# An antibody Fv against a DUF2267 domain protein

An arginine on one of the target's helices is the centrepiece of this site, ringed by acidic and aromatic side chains of the starting antibody Fv. The target is a DUF2267 domain-containing protein from Mycobacteriales, possibly just one domain of it. All structures and outcomes here are computed, and no experiment backs them.

Target sequence: MANEFDTDDREFAYGVLRAWLHTLRDRLPVEAAAHFAAQLPDLIRGVFYAGWDPGGVPVKYNAEAYIARFAREANISHKDVDKAAGAVTAALLHFLPPAQVAKALDQLPNEIRVLLQPQA

Starting Fv: VH: QVQLQQSGAELMKPGASVKISCKSTGYTFKKYAIEWIKQRPGHGLEWIGEIGTDGSYINYNEKFKGKATFTADTSSNTAYMQLSSLTFEDSAVYYCARDNLVDEPYTMDYWGQGTSVTVSS VL: DIVMTQSPSSLSASLGGRVTITCKASQDIDKYLGWYQHRPGKGPRLLIHYSSRLAPGIPSRFSGGGSGRDYSFNISNLEPEDIATYYCLQYDSGRTFGGGTKLEIK

The two are predicted to dock like this:
């Protein structure tokens, strides 16, 4: 009862995480997506796979389309995408092997990969 | 030929719920989001929200949270919007429109014909 | 929420003339703005996206521009089919239509 939390902040964080997982998932080949997902906690893996169409991947977004898809799904301003994406990457690195995160990100075009780098 | 076909006009009573359908043909349904737009008589267009038909996300305009609920059925290429707890202010024409998720986002190029909802006692 | 202020709410012009419609955003929307035409008895039609890019099949007598918070839309060489209500739409975060501009041609 006294522990009522601001659900808007948790919904926002979850929306950004969901956008991060889905835009990465859809830019990866099927095998790479499956290998990355194997490292995720069970609940997050479920989010990662929600709505996945393995027959249609990788979706070859250019950087503009990638930013747009992320911004729409996260419901954030387009100019905030790199900051939001970097924050998710930084958070995931607390719980995932850094080599596995790097392996997934290294498969992206450079202009997309830099969006996902953690903030310094 | 791209077509979005909406369900017919609805005459409803206050407090009821209504479900409007938007059936898509002539394109790959999962490559597009479905946008929902409201137009009251004598008013402009108002965005209700969108649904990523690939199952990825739903975004509601804050004004319509709790009022509108979106679903999509990929087996029938049909999107749905349910309006709950209808009031006289919900009387409007409701449009669906497709919007590209991949190639040229934010280009709502094809719209449904509109569904008139009238709420009266 | 991003508010869009569209001006004017209505205008009247002559065939062959030129009109300008403006939209101002409550915050910087970084050119994530489109312009739509809504003719009587028809569904809305996309004219311009990303501030200045013409949609496929739209004649070059329609044009748009602007950045930051301030955007404009122009129609030159007005034709009878241009009788419509015009809306801007921001799509940087969520979507917000402007209030609309009803164009009449004398």
């Amino acid at each position: 009862m006294a522990n009522e939390f601001d659900t808007d902040d948790r919904e926002f964080a979850y929306g950004v995480l969901r956008a991060w997982l889905h835009t990465l998932r859809d830019r990866l080949p099927v095998e790479a997506a499956a290998h990355f997902a194997a490292q995720l906690p069970d609940l997050i893996r479920g989010v990662f796979y929600a709505g996945w169409d393995p027959g249609g991947v990788p979706v070859k977004y250019n950087a503009e389309a990638y930013i747009a898809r992320f911004a729409r799904e996260a419901n954030i301003s387009h100019k905030d995408v790199d900051k939001a994406a970097g924050a998710v990457t930084a958070a995931l690195l607390h719980f995932l092997p850094p080599a596995q995160v790097a392996k997934a990100l290294d498969q992206l075009p450079n202009e997309i990969r830099v969006l996902l780098q953690p903030q310094a | 030929q791209v077509q979005l076909q909406q369900s017919g006009a609805e005459l409803m009573k206050p407090g009821a719920s209504v479900k409007i359908s938007c059936k898509s043909t002539g394109y790959t349904f999962k490559k597009y989001a479905i946008e929902w737009i409201k137009q009251r008589p004598g008013h402009g267009l108002e965005w209700i929200g969108e649904i990523g038909t690939d199952g990825s996300y739903i975004n509601y305009n804050e004004k319509f949270k709790g009022k509108a609920t979106f679903t999509a059925d990929t087996s029938s290429n049909t999107a749905y919007m349910q309006l709950s707890s209808l009031t006289f202010e919900d009387s409007a024409v409701y449009y669906c429109a497709r919007d590209n998720l991949v190639d040229e986002p934010y280009t709502m190029d094809y719209w449904g014909q509109g569904t008139s909802v009238t709420v009266s006692s | 929420d991003i508010v869009m202020t569209q001006s004017p709410s209505s205008l009247s012009a002559s065939l062959g003339g030129r009109v300008t419609i403006t939209c101002k955003a409550s915050q910087d929307i970084d050119k994530y703005l489109g312009w739509y035409q809504h003719r009587p008895g028809k569904g809305p039609r996309l004219l311009i996206h990303y501030s200045s890019r013409l949609a496929p099949g739209i004649p070059s007598r329609f044009s748009g521009g602007g950045s930051g918070r301030d955007y404009s839309f122009n129609i030159s060489n007005l034709e009878p089919e241009d009788i419509a209500t015009y809306y801007c739409l921001q799509y940087d975060s969520g979507r917000t239509f402007g209030g609309g501009t009803k164009l009449e041609i004398k």

Binder residues are marked HC (heavy chain) or LC (light chain) and numbered sequentially along each chain. Unmarked residues belong to the target.

The central arginine, Arg72, forms salt bridges with HC Glu35, HC Glu50 and HC Asp99. Nearby, CDR-H2 meets Arg69 and Glu73, while the light chain holds Ser77 and His78. Each variant is compared with the baseline, the best design so far.

## Around Arg72 and along the rim

The first edit is HC Gly55Gln, at a CDR-H2 glycine that only grazes Ala50 and Gly51. The variant is level with the baseline by the score and is set aside. The glutamine finds no lasting partner, and HC Ser56 loses its hydrogen bond to Arg69. This position seems to offer room but little to grip.

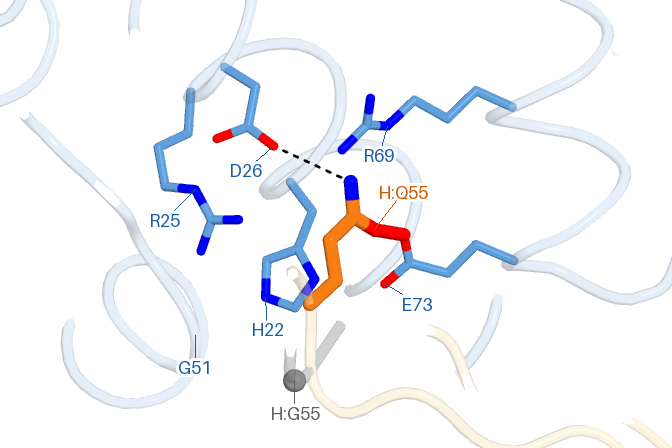
HC Gly55Gln near Asp26, Gly51 and Arg69, with the old residue gray, the new one orange and target residues blue. Here and below, any dashes link polar atoms that lie close in one sampled model; a bond that most other predictions lack is treated as absent in the text.

Next, HC Glu104Asp comes with LC Arg95Gln. The CDR-H3 glutamate has no stable contact, while the CDR-L3 arginine sits close to the equally positive Arg72. This variant is superior by the score, and both edits enter the baseline. HC Asp104 also stays clear of the target, LC Gln95 just brushes Arg72, and HC Pro105 reaches Ala65, though several hydrogen bonds disappear. Relief of charge repulsion is the likely benefit, but neither edit is tested alone.

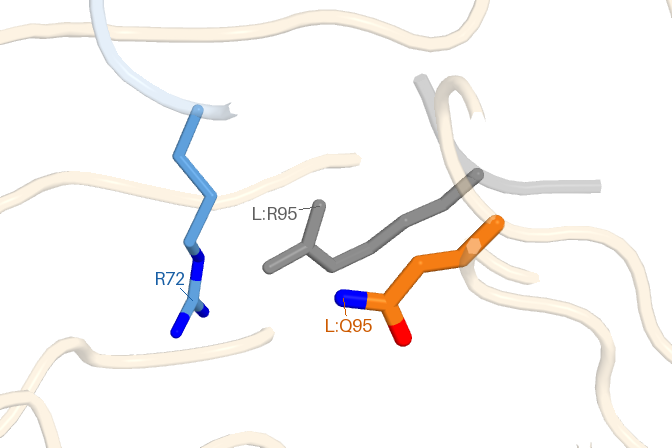
LC Arg95Gln beside Arg72.

LC Arg53His and LC Ser93Asn change a CDR-L2 salt bridge to Glu64 and a CDR-L3 contact with Ser77. The score is about the same, so the baseline stays. The histidine loses touch with the target, while the asparagine rests against both Ile76 and Ser77. Either the bridge matters little or the added contact offsets its loss.

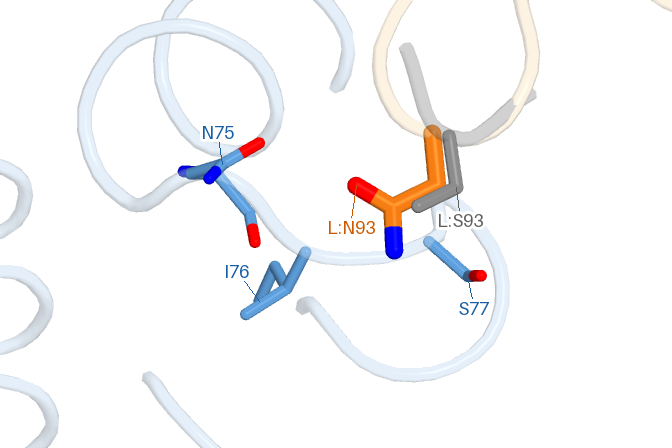
LC Ser93Asn with Asn75, Ile76 and Ser77.

HC Val102Ile enlarges a CDR-H3 side chain that leans on Val59. By the score it ties with the baseline, and valine is kept. Isoleucine makes the same hydrophobic contact, so its extra carbon apparently adds nothing useful.

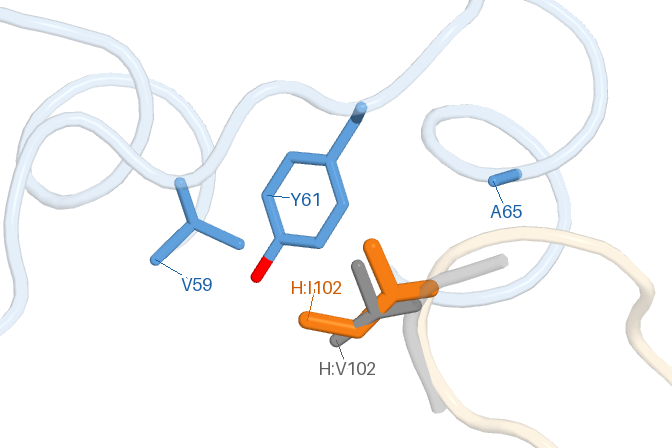
HC Val102Ile near Val59, Tyr61 and Ala65.

## The binder's aspartates

HC Asp54Asn and LC Asp92Ser remove two negative charges. HC Asp54, in CDR-H2, bridges to Arg69 but also lies near the acidic Asp26. LC Asp92, in CDR-L3, hydrogen bonds to Ser77 and His78. The variant is inferior by the score and is dropped. The asparagine only skims Gly51 and Arg69, the serine keeps just backbone bonds to His78, and HC Tyr106 loses its own bond to that histidine. Weakening two polar patches together may explain the decline.

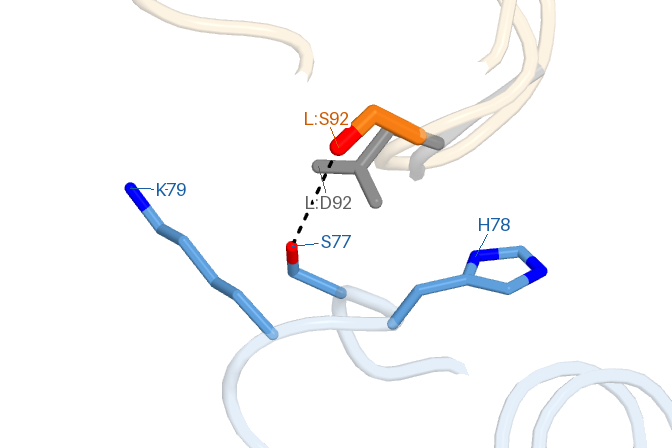
LC Asp92Ser beside Ser77, His78 and Lys79.

HC Asp99Thr replaces the CDR-H3 aspartate that forms a salt bridge with Arg72. The result is superior by the score and becomes the baseline. Threonine hardly reaches the arginine, but the loop's contacts shift: HC Leu101 meets Ala68 and HC Pro105 meets Glu64, while HC Val102 and HC Tyr106 lose packing. With two glutamates already serving Arg72, a third acid may cost more to bury than it returns. As a lone edit, this shows that a salt bridge need not be an asset.

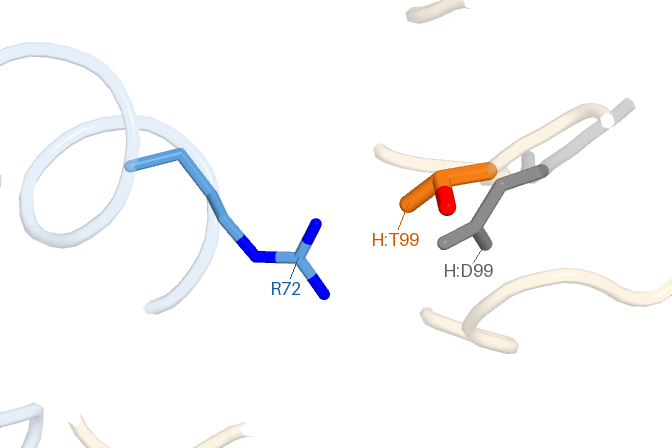
HC Asp99Thr next to Arg72.

HC Asp54Tyr and HC Ser56Tyr put two rings into CDR-H2. The aspartate lies between Asp26 and Arg69, and the serine hydrogen bonds to Arg69 and, through its backbone, to Arg18. The score shows no real change, and the baseline stands. HC Tyr54 settles against Val59, while HC Tyr56 grazes His22 and Gly51. New packing and the loss of a repulsion may balance the missing polar bonds.

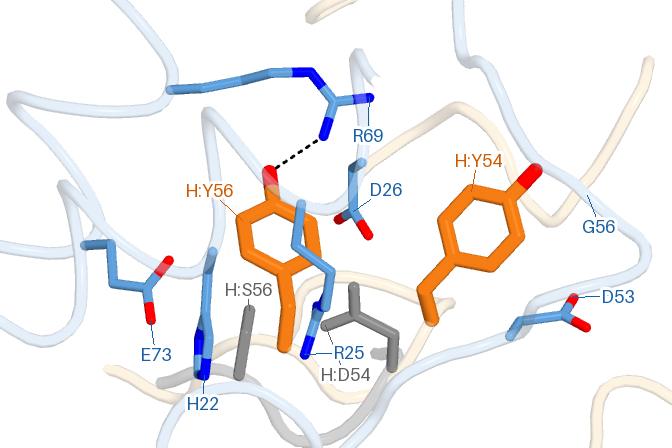
HC Ser56Tyr and HC Asp54Tyr among His22, Asp26, Asp53 and Arg69.

## The aromatic contacts and the Ser77 to Lys79 patch

HC Tyr57Lys and LC Tyr32Glu exchange rings for charges. The CDR-H2 tyrosine lies across Arg72 and Glu73, and the CDR-L1 tyrosine rests on His78. This variant is far inferior by the score and is discarded. The glutamate still touches His78, but the lysine keeps only Glu73, and neighbouring CDR-H2 contacts with Arg18 and Asn75 vanish. Swapping a ring for a positive charge beside Arg72 is a plausible cause, though the light-chain edit may share the blame.

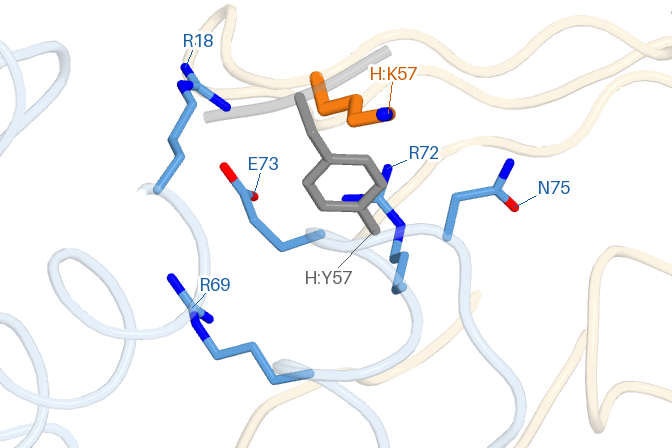
HC Tyr57Lys near Arg18, Arg72, Glu73 and Asn75.

HC Lys31Ser is paired with LC Asp92Ser. The CDR-H1 lysine lies against Gly56 and Val59, and the aspartate now adds a salt bridge with Lys79 to its bonds with Ser77 and His78. The variant matches the baseline by the score and is not adopted. HC Ser31 makes only slight contact with Arg69. LC Ser92 loses the bridge but still bonds to Ser77 and, through its backbone, to His78. The charge at LC position 92 therefore looks dispensable here.

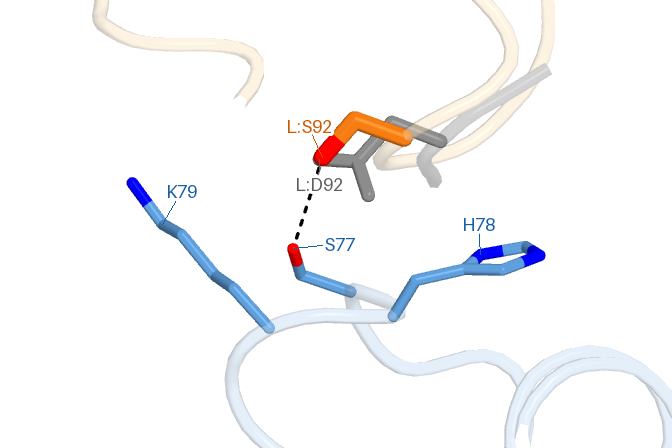
LC Asp92Ser with Ser77, His78 and Lys79.

HC Tyr57Phe and HC Tyr106Val alter the ring covering Arg72 and Glu73 and a CDR-H3 tyrosine that by now has no lasting contact. Together they are superior by the score, and both are carried forward. Phenylalanine keeps both contacts, and valine fits against Glu64 and Ala65. The backbones of HC Lys31 and HC Leu101 gain hydrogen bonds to Arg69, which loses its bridge to HC Asp54. The hydroxyl at HC position 57 appears unnecessary, and the compact valine may seat CDR-H3 better, but the credit cannot be divided.

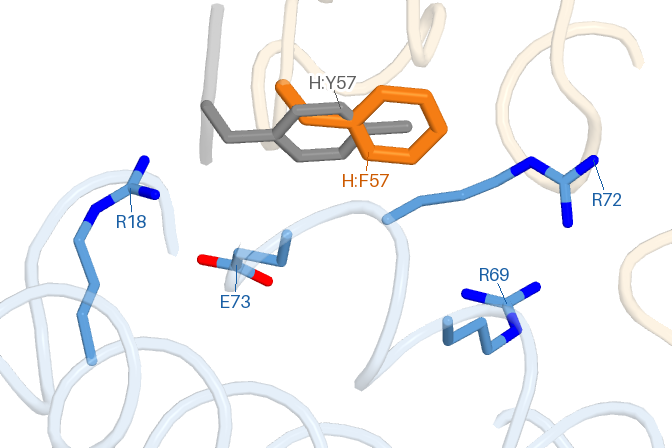
HC Tyr57Phe with Arg69, Arg72 and Glu73.

HC Ser56Val and LC Ser93Gly remove two serines, the first bonded through its backbone to Arg18 and the second touching Ser77. By the score this variant is inferior, so both serines stay. Valine contacts His22 instead of Arg18, glycine holds nothing, and two CDR-L1 contacts with Lys79 are lost. Both edges of the interface may loosen at once.

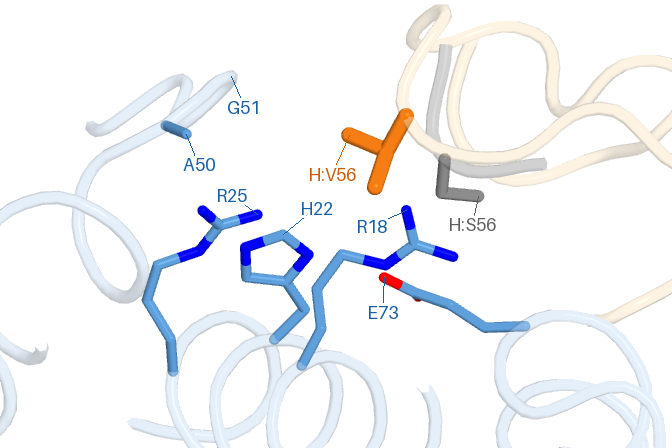
HC Ser56Val near Arg18, His22 and Gly51.

## CDR-H3 and the surface around Arg69

HC Leu101Phe and HC Val102Phe enlarge adjacent CDR-H3 residues. The leucine lies against Ala68 and Arg69 and bonds to Arg69 through its backbone, while the valine shares a backbone hydrogen bond with Asn62. The pair is inferior by the score and is not kept. The rings touch Arg69 and Val59 respectively, but both backbone bonds are gone, as are the contacts of HC Lys31. The extra bulk probably displaces the loop.

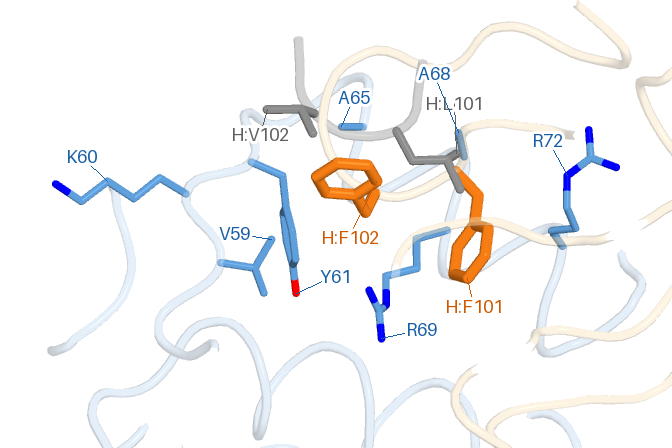
HC Leu101Phe and HC Val102Phe near Val59, Tyr61, Ala68 and Arg69.

HC Val102Ala and HC Val106Thr change the valine bonded to Asn62 and the one resting on Glu64 and Ala65. The score marks this variant as inferior, leaving the baseline in place. Alanine loses the backbone bond and only brushes Tyr61 and Ala65, and threonine has no stable contact. Since threonine is about the size of valine, HC position 106 may prefer a nonpolar group, although the alanine could also account for the loss.

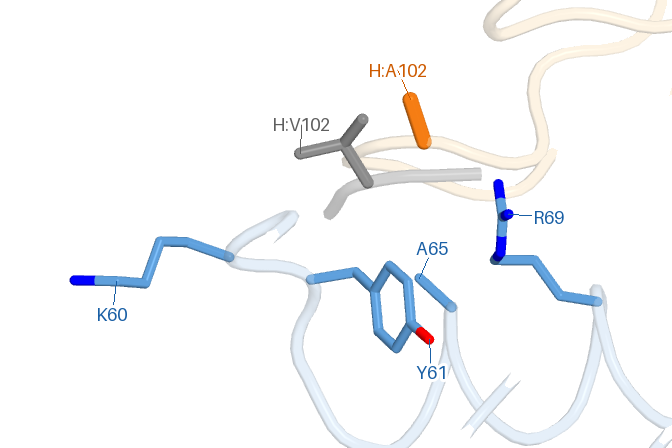
HC Val102Ala near Tyr61, Ala65 and Arg69.

HC Asp54Arg reverses the charge next to Asp26, and HC Leu101Gln replaces the leucine on Ala68 and Arg69. The variant proves far inferior by the score and is rejected. The arginine forms a salt bridge with Asp26 and touches Gly51, but it also approaches the positive Arg25 and Arg69. The glutamine makes only glancing contacts, and the backbone bonds to Arg69 and Asn62 disappear. One new bridge seemingly cannot pay for the added repulsion and lost packing.

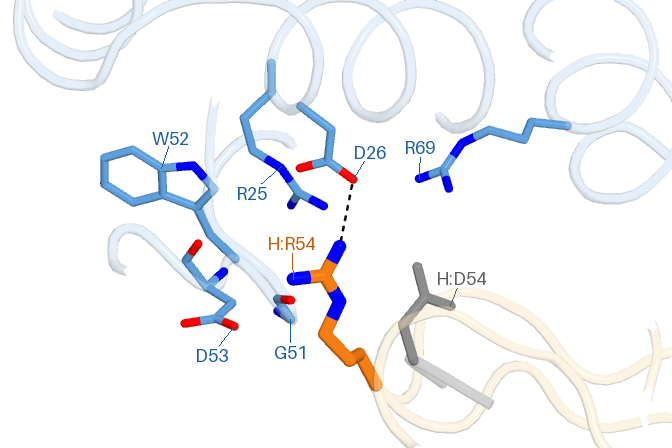
HC Asp54Arg among Arg25, Asp26, Gly51 and Arg69.

## The Arg72 and His78 contacts

HC Glu35Gln and HC Phe57Val change two partners of Arg72, the CDR-H1 glutamate that bridges to it and the ring that covers it and Glu73. This variant is far inferior by the score, and the baseline holds. Glutamine makes no lasting contact. Valine touches Glu73 and bonds to Arg72 through its backbone, but no longer covers it, and CDR-H3 loses its valine contacts with Asn62, Glu64 and Ala65. Arg72 likely needs the charge, the ring or both.

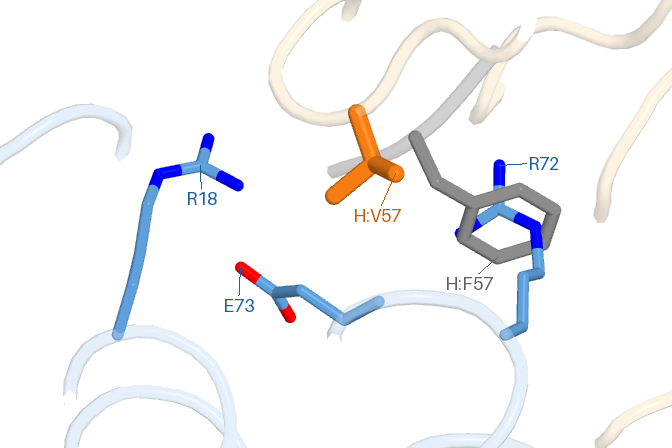
HC Phe57Val with Arg18, Arg72 and Glu73.

HC Gly55Tyr comes with LC Asp92Gly. The glycine has no stable contact, whereas the aspartate engages Ser77, His78 and Lys79. The variant is on a par with the baseline by the score and is not taken up. The tyrosine finds no partner. LC Gly92 keeps the backbone bonds to His78, and LC Ser93 gains a bond to Ser77, though CDR-L1 lets go of Lys79. At LC position 92, the backbone appears to do the essential work.

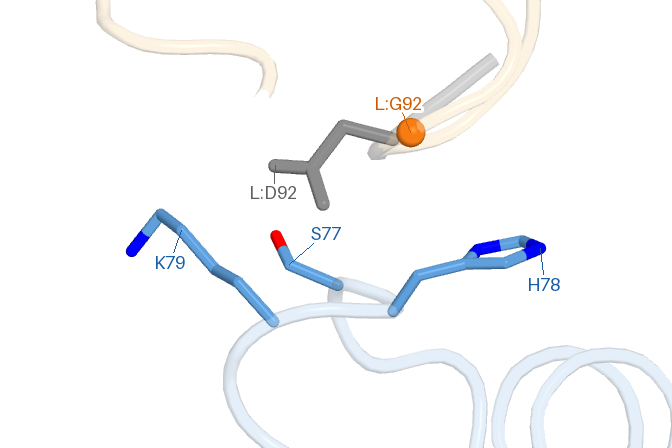
LC Asp92Gly beside Ser77, His78 and Lys79.

## The whole interface

The best design carries HC Tyr57Phe, HC Asp99Thr, HC Glu104Asp, HC Tyr106Val and LC Arg95Gln. It is far superior to the start by the score, and its interface is predicted with confidence.

Final Fv: VH: QVQLQQSGAELMKPGASVKISCKSTGYTFKKYAIEWIKQRPGHGLEWIGEIGTDGSFINYNEKFKGKATFTADTSSNTAYMQLSSLTFEDSAVYYCARTNLVDDPVTMDYWGQGTSVTVSS VL: DIVMTQSPSSLSASLGGRVTITCKASQDIDKYLGWYQHRPGKGPRLLIHYSSRLAPGIPSRFSGGGSGRDYSFNISNLEPEDIATYYCLQYDSGQTFGGGTKLEIK

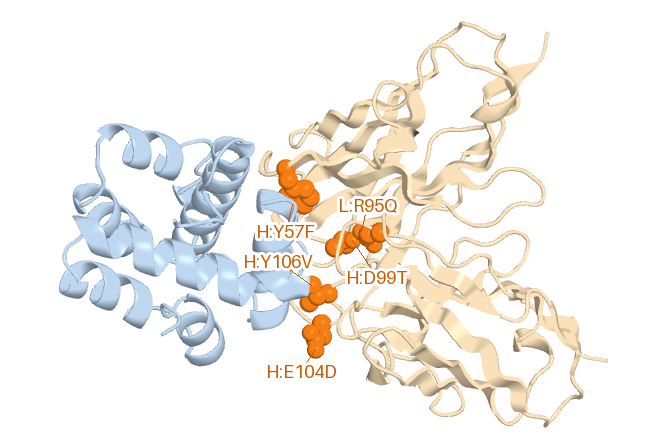
The final complex, with the target pale blue, the binder pale orange and the side chains that differ from the start as orange spheres.

The predictions favor surrounding Arg72 with two acids, HC Glu35 and HC Glu50, and an aromatic ring at HC position 57. Neutral side chains suit nearby HC position 99 and LC position 95. Along the helix from Glu64 to Arg69, they favor medium-sized nonpolar residues at HC positions 101, 102 and 106, with backbone bonds to Arg69 and Asn62. The light chain holds His78 through the backbones of LC Tyr91 and LC Asp92 and the ring of LC Tyr32. The side chains at LC position 92 and HC position 55 have considerable latitude.

The warnings all come from paired edits, so they are less certain. The predictions argue against stripping Arg72 of its ring or its glutamate partner, placing positive charges at HC positions 54 or 57, and removing the serines at HC position 56 and LC position 93 together. They also disfavor making the nonpolar CDR-H3 contacts much bulkier, smaller or more polar.